# Designing a minibinder against a DUF952 protein

How does a small helical protein grip a surface where much of what is on offer is backbone? The target, a DUF952 domain-containing protein from Alphaproteobacteria, poses this problem where a helix runs into a loop. Alanines and a glycine leave the main chain accessible, with aromatic and acidic side chains close by. A binder has to cover this patch while making up for the hydrogen bonds to water that it displaces.

Target sequence: MGQVIYKILTVEADAQLQRDASLTQAGIDAADGYIHFSDAAQLETTLEAHFAGHDDLIILAVDAAACGAALRWEPSRDEVLFPHLYGPLKEEMVGARLRLNAARDGLSAFLNGAVA

Starting binder, 93 residues: SAELRARYRRLSRRLWELAREGRISEADAYRFSGKFYNLFRLYEEGRLSAEDRRRLARVMDLAENRPEEFARRFWALKEGGSEREAALRLLDQ

The predicted pose of the binder on its target:
Amino acid sequence: MGQVIYKILTVEADAQLQRDASLTQAGIDAADGYIHFSDAAQLETTLEAHFAGHDDLIILAVDAAACGAALRWEPSRDEVLFPHLYGPLKEEMVGARLRLNAARDGLSAFLNGAVA
Amino acid sequence: SAELRARYRRLSRRLWELAREGRISEADAYRFSGKFYNLFRLYEEGRLSAEDRRRLARVMDLAENRPEEFARRFWALKEGGSEREAALRLLDQ
């Protein structure tokens, strides 16, 4: 029923989320004042545009409905609406994880069928 | 082209290397990667001015061939303005 959205985290940030059950804004999220997400169509471009040189990432799949009213869809790259979370990311929102290497192995399968 | 995309990837890798070394912030690496990606797209689409194509080529050459100078120019420009303005001034060289 609900739309799935995706968060790109460093391995360290994901470990903190798992330990604390909650992650407040860091890095670009802190700089911009909300947690950046992508939908399925946006994720590969976001990885290429912002993380092309990053070797070791965690992709979280999150049900947009689980974010509640703190989730807003706002214009960003190319005036396209992107999901922005105005509040903490909670472990309970996370439906699935993928550890993503520089070659992006497994990403297509994750987007197409691994998400619960 | 594949060659141009590979050069962009190396530039983005340089930015993230600087961030890992503590020489720029992760937010800087994110923002500048995105800015250069947009310029790379316009270049591939034939929509970047001749002057901006030359600027972009110079930045890519600098990042690939003179990494210490690239880092020095990035830091000097950041001290004089915002991260976006610093990237634009690098393109202006």

All structures and binding effects here are computed rather than measured, so they could be mistaken. The binder meets the site mainly through its first two helices. Each variant is built on, and compared with, the current lead, which is the best design up to that point.

## 1. S12F

Is the S12F variant a stronger binder? No, it is predicted to be weaker. The binder's S12, in helix 1, hydrogen-bonds to the backbone of target G53. Phenylalanine gives up that bond to lie against target A49, H50 and A52, and binder W16 loses touch with target F51. The added nonpolar contact apparently cannot repay those losses.

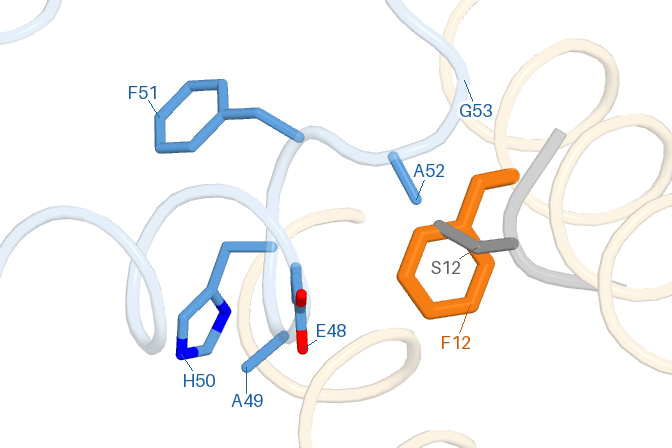
S12F beside target residues E48 to G53, with the old side chain gray, the new one orange and the target's residues blue. Dashes in these pictures mark polar contacts in a single prediction; the text goes by what most predictions agree on, which may be fewer bonds.

## 2. Y30L+Y37T

How does Y30L+Y37T alter the interaction with the target? The predicted interaction is greatly diminished, and the binder can no longer be placed reliably. Both tyrosines sit in binder helix 2: Y30 rests against target I28, H50 and F51, and Y37 covers target T45, E48 and A49. Smaller side chains probably leave these surfaces poorly covered, though the two effects cannot be separated.

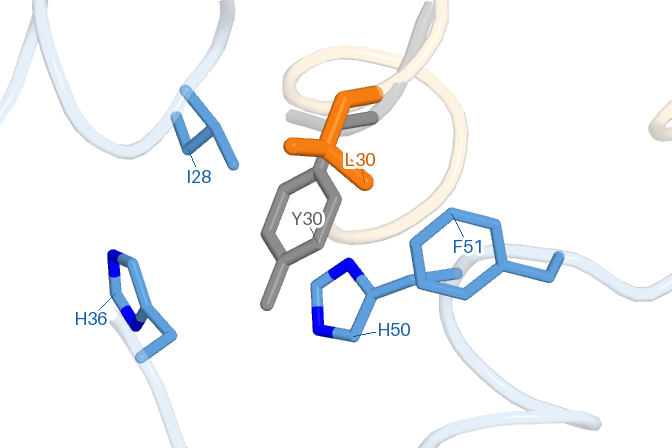
Y30L near target I28, H36, H50 and F51, with the variant laid onto the earlier design's pose.

## 3. Y8F+S33N+A57E

What is the net effect of Y8F+S33N+A57E? A predicted gain in binding, which makes this variant the current lead. In binder helix 1, F8 keeps the contact with target A52 but lacks the tyrosine's hydrogen bonds to the backbone of target E48 and A49. In helix 2, N33 stays against target H50 and adds a hydrogen bond to the A49 backbone. Binder position 57, in helix 3, makes no lasting contact. No single edit can be credited.

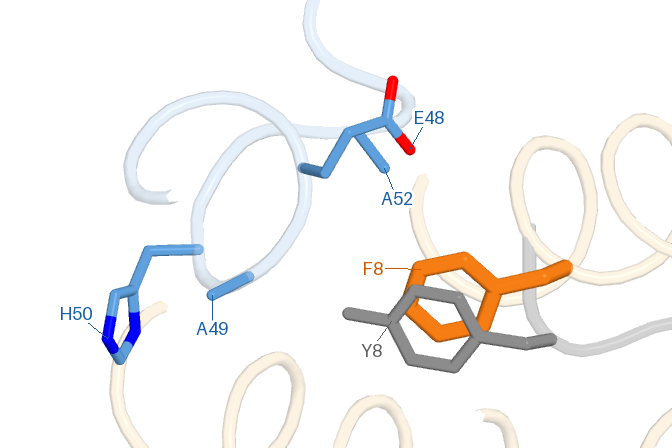
Y8F with target E48, A49, H50 and A52.

## 4. S12Q+R20A

Is S12Q+R20A a stronger or weaker binder than the current lead? Much weaker, by prediction. The binder's Q12 bonds to the backbone of target E48 instead of A52 and G53. Binder F8 and R9 lose contact with target A52, and binder N33 loses its hydrogen bond. Since binder position 20 has no regular target contact, the longer side chain at 12 is the likelier cause.

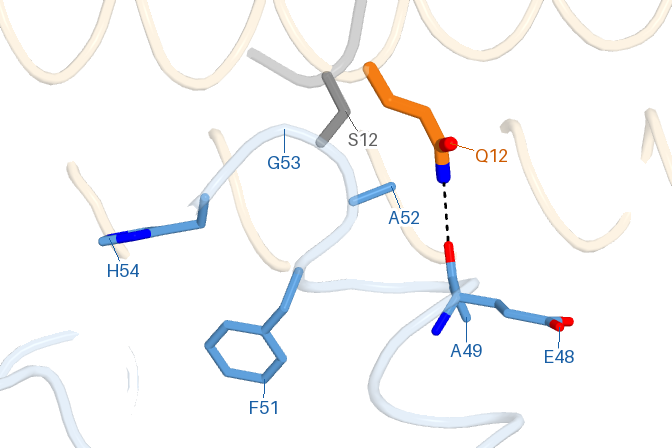
S12Q with target E48, A49, A52 and G53.

## 5. E26N+Y30A

Does E26N+Y30A help or hurt? It hurts predicted binding badly, leaving no trustworthy model of the complex. Binder E26, in helix 2, only grazes target G27, whereas alanine at binder position 30 removes the ring that spans target I28, H50 and F51. The missing ring is the more plausible explanation.

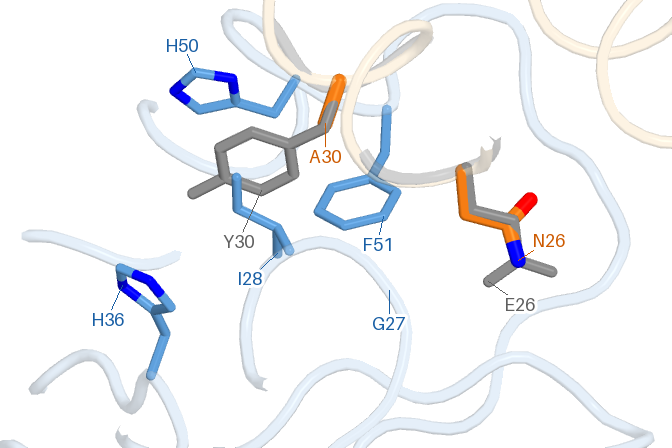
Y30A and E26N near target G27, I28, H50 and F51, with the variant laid onto the earlier design's pose.

## 6. W16R+A27D+Y37N

Does W16R+A27D+Y37N affect how the binder binds? It seems to: predicted binding weakens sharply, and no dependable arrangement emerges. In the current lead, binder W16 hydrogen-bonds to the backbone of target H50 and lies against target F51 and H54. Binder A27 touches target I28, and binder Y37 covers target E48 and A49. Each replacement is charged or polar and costly to bury, so any of them could contribute.

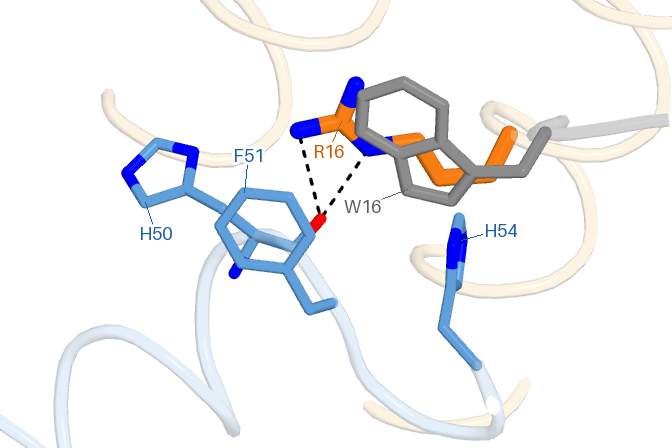
W16R with target H50, F51 and H54.

## 7. R9W+R20I

Is R9W+R20I a stronger binder? No, it is expected to be weaker. Binder R9, in helix 1, forms a salt bridge with target E48 and touches A52. Tryptophan contacts target A52 and G53 and bonds to the A52 backbone, while binder R13 gains a bond to the G53 backbone. These additions may not offset the lost charge pair, though R20I, outside the interface, could also matter.

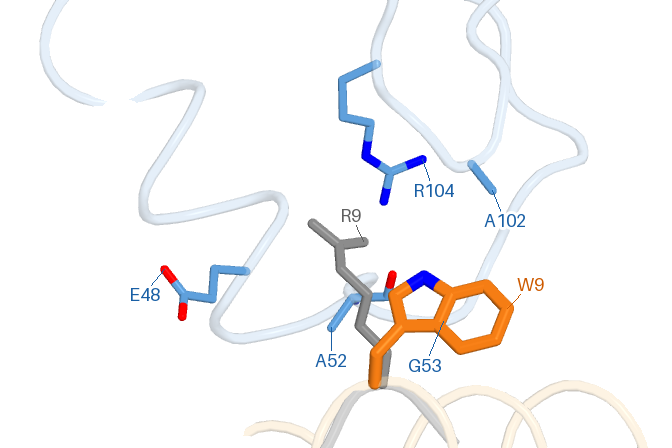
R9W with target E48, A52, G53, A102 and R104.

## 8. R9M+G34T

How does R9M+G34T alter the interaction? It is diminished in the prediction. Binder M9 still touches target A52 but cannot pair with E48, which binder R5 takes up instead. Binder G34 sits close enough for a backbone-to-backbone hydrogen bond with target A49; threonine exchanges this for contact and a hydrogen bond with target H50. Around it, binder W16 loses its bond to H50, binder Y30 bonds to H50 differently, and binder A27 leaves target I28. The added bulk may spoil a close fit.

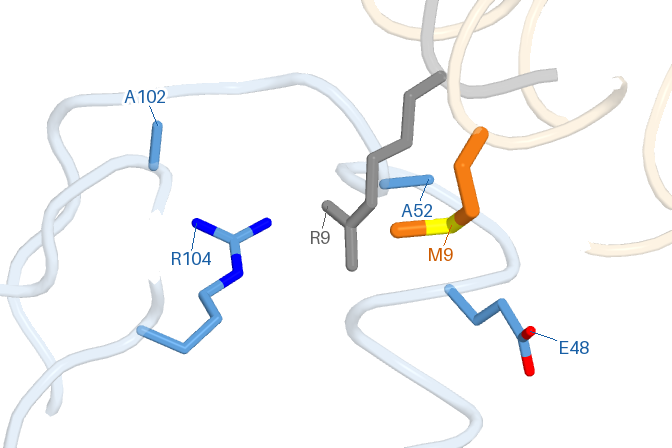
R9M with target E48, A52, A102 and R104.

## 9. Y30F

What is the net effect of Y30F? Essentially none is predicted, and the current lead stays. Binder F30 keeps the contacts with target I28, H50 and F51, along with the backbone hydrogen bond to H50. Binder N33 loses its bond to target A49 at no evident cost. At position 30, the ring appears to matter more than the hydroxyl.

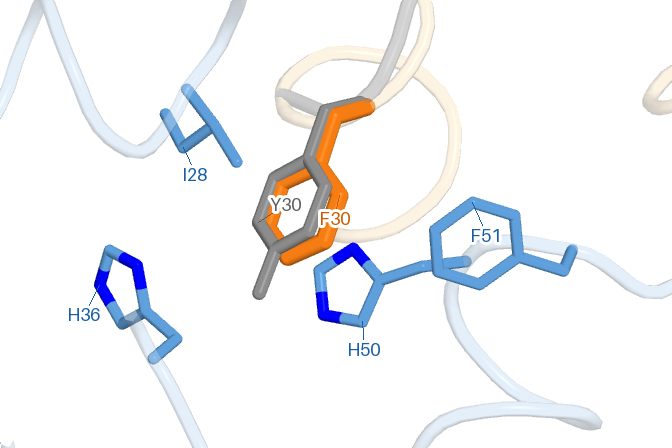
Y30F with target I28, H36, H50 and F51.

## 10. E26R+Y30W

Is E26R+Y30W stronger or weaker than the current lead? Far weaker, as modelled. Binder W30 reaches the same target residues as tyrosine, and R26 still only brushes target G27. However, the binder shifts: its N33 and G34 lose their hydrogen bonds to target A49, and its R9 leaves target A52. The larger ring may push the helix out of place, although the charge reversal at 26 cannot be excluded.

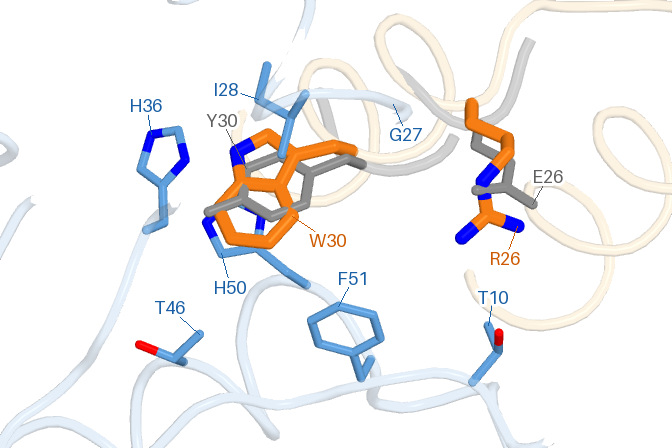
Y30W and E26R with target G27, I28, H50 and F51.

## 11. D92A

Does D92A help or hurt? It helps predicted binding, and this variant becomes the current lead. Binder position 92, in helix 5, has no persistent target contact as either residue, and the only interface change is that binder N33 loses its bond to target A49. The contacts do not explain the gain. Alanine's greater preference for helices is one possibility.

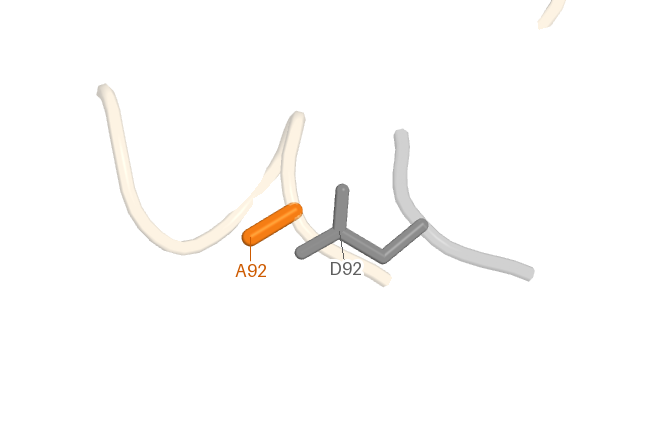
D92A, with the old binder laid onto the new pose and no target residue close enough to be drawn.

## 12. R9F+Y37E

Does R9F+Y37E affect binding? It seems to: predicted binding falls steeply, and the binder's placement becomes uncertain. Binder R9 only skims target A52 and G53 in the current lead, while binder Y37 lies against target E48 and A49. The pair removes a positive charge and swaps a ring for an acid beside E48, so repulsion and lost packing are both plausible.

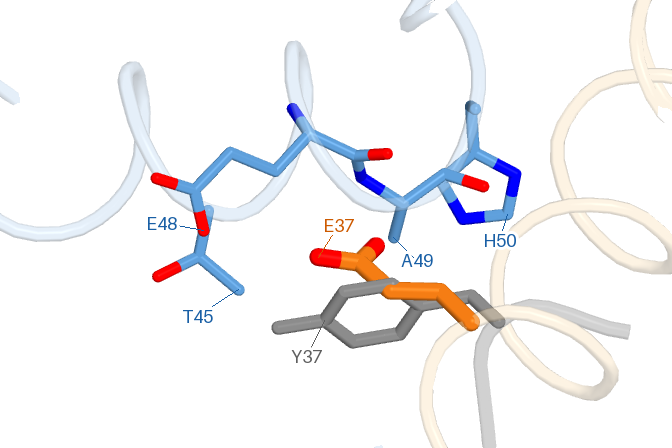
Y37E near target T45, E48, A49 and H50, with the variant laid onto the earlier design's pose.

## 13. N33S+S82R

Is N33S+S82R a stronger binder? No, the prediction is weaker binding. Binder S33 bonds to the backbone of target A49 but gives up asparagine's contact with H50. In a binder loop, position 82 loses a glancing contact with target D78. Binder F8 and Y37 gain contacts, yet S12 loses its hold on target A52 and G53, and W16 leaves target F51. That loosening may explain the decline, whichever edit causes it.

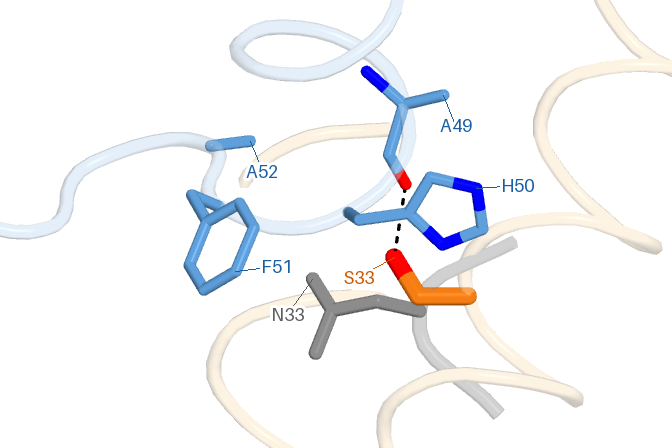
N33S with target A49, H50, F51 and A52.

## 14. W16Y+Y30S+E83K

How does W16Y+Y30S+E83K alter the interaction? The computed interaction is severely diminished, with no credible docked arrangement. Binder W16 and Y30 both contact target H50 and F51, so shrinking one ring and removing the other probably undermines the center of the interface. E83K, in binder helix 5, also puts a positive charge at a position that touches target R77.

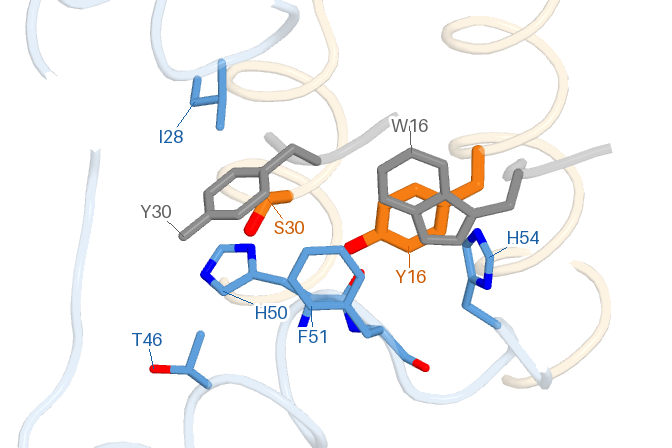
W16Y and Y30S near target I28, H50, F51 and H54, with the variant laid onto the earlier design's pose.

## 15. S12Q

What is the net effect of S12Q alone? A large predicted loss. Binder Q12 again bonds to the backbone of target E48 instead of G53, and binder F8 again leaves target A52. R20A is therefore not needed for such a drop. Together with S12F, this suggests that position 12 needs a short side chain able to bond to the target loop.

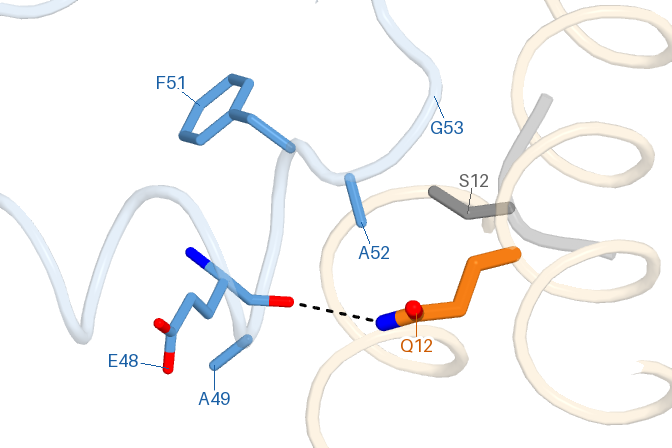
S12Q with target E48, A49, F51, A52 and G53.

## 16. R9E

Is R9E stronger or weaker than the current lead? It is predicted to be much weaker. Either residue makes only marginal contact with target A52 and G53, so the contacts offer no explanation. Charge may: binder R9 pairs with target E48 in an earlier lead, and glutamate would repel that acid. This would also fit the losses with neutral residues at 9, though those come with other edits.

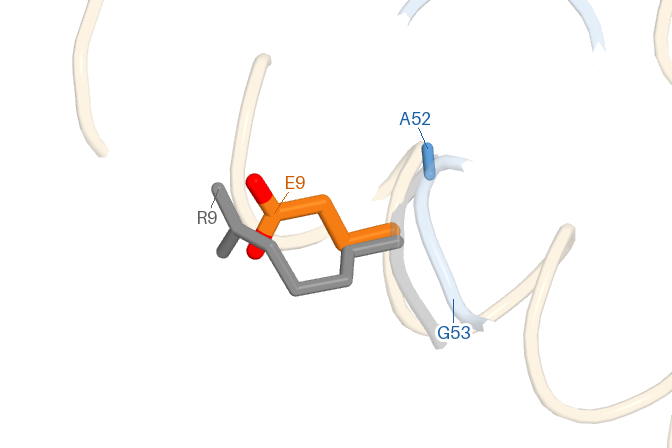
R9E with target A52 and G53.

## 17. R13H+Y30F+Y37K

Does R13H+Y30F+Y37K help or hurt? It hurts, according to the prediction. Binder H13, in helix 1, keeps the contact with target G53, F30 adds target T46, and K37 forms a salt bridge with target E48. Target I28 trades contacts with binder A27 and R31 for binder W16 and E26. Because Y30F alone is neutral, suspicion falls on the other edits. A salt bridge may be a poor substitute for the ring at 37.

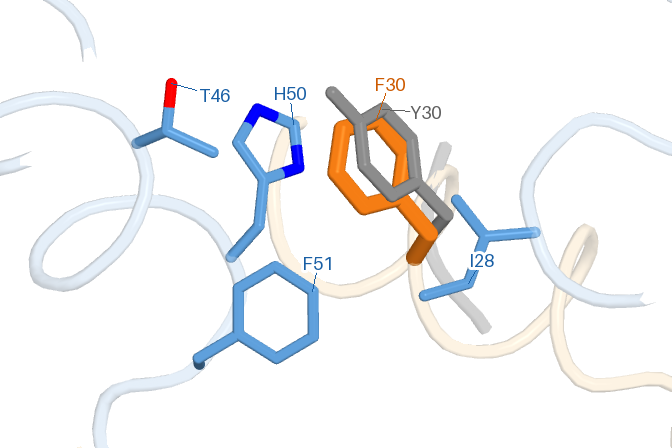
Y30F with target I28, T46, H50 and F51.

## 18. E26D+L77A

Does E26D+L77A affect binding? It seems to: predicted binding improves, and this variant becomes the current lead. Binder D26 keeps the negative charge and the faint contact with target G27, while binder position 77, in helix 4, stays out of the interface. Binder R31 even loses its salt bridge with target D32. The contacts account for neither the gain nor which edit supplies it.

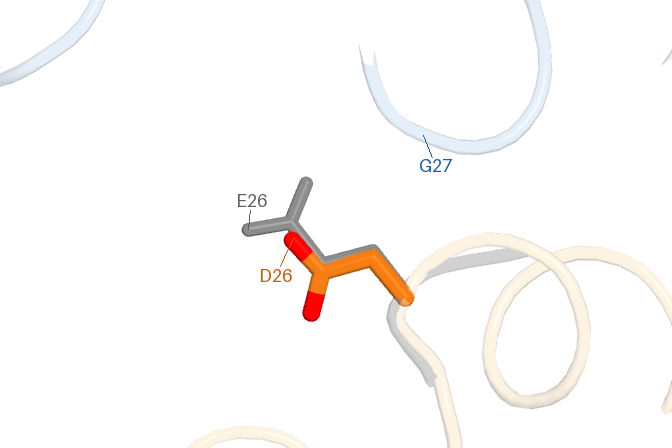
E26D with target G27.

## 19. A27E+Y37T

Is A27E+Y37T a stronger binder? No, it is modelled as far weaker. Binder E27 touches target A31 as well as I28, and binder T37 bonds to the backbone of target A49 but leaves E48. Binder R9 and R31 recover contacts, yet F8 and S12 stop packing against target A52, and G34 loses its backbone bond to A49. An acid beside nonpolar residues, the missing ring, or both may unseat the binder.

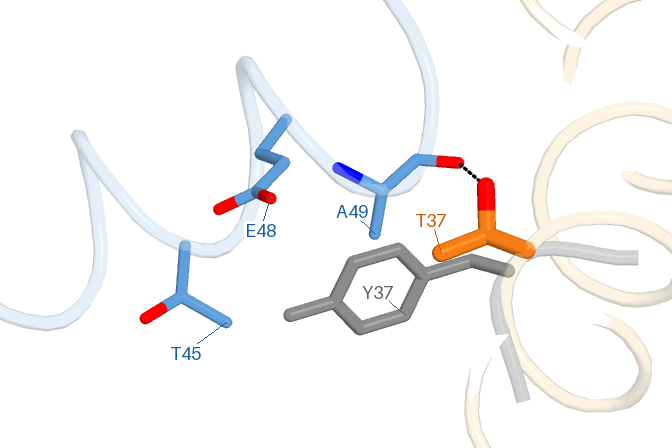
Y37T with target T45, E48 and A49.

## The best design

The best design is variant 18, which carries Y8F+E26D+S33N+A57E+L77A+D92A. It is predicted to bind far better than the starting binder, with a confidently modelled interface.

Its sequence: SAELRARFRRLSRRLWELAREGRISDADAYRFNGKFYNLFRLYEEGRLSAEDRRRLERVMDLAENRPEEFARRFWAAKEGGSEREAALRLLAQ

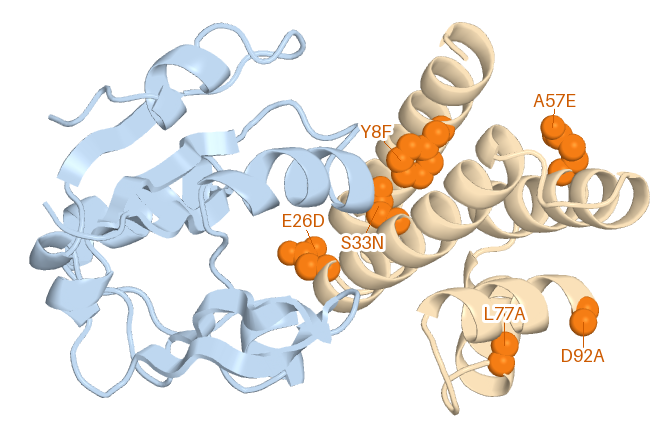
The whole final complex, with the target pale blue, the binder pale orange and the side chains that differ from the start as orange spheres.

## What does this target want from a binder?

The predictions favor aromatic side chains around target H50 and F51. Binder W16 supplies both a ring and a hydrogen bond to the target backbone. Binder position 30, which also reaches target I28, accepts tyrosine or phenylalanine, while variants with smaller residues or tryptophan there fare poorly. Binder Y37 covers target E48 and A49, and every variant replacing it scores worse, though always alongside other edits.

Where the chains come close, the predictions favor small binder residues: S12 bonding to the backbone of target G53, G34 bonding to that of A49, and A27 against target I28. Binder F8, R13, R31 and N33 complete the interface at target A52, G53, I28 and H50, respectively, and arginine is favored at binder position 9 despite its light contact.

The clearest things to avoid are a large side chain at binder position 12 and an acid at 9. Extra hydrogen bonds or salt bridges do not by themselves improve predicted binding, whereas edits with little or no target contact can, provided the central fit is preserved.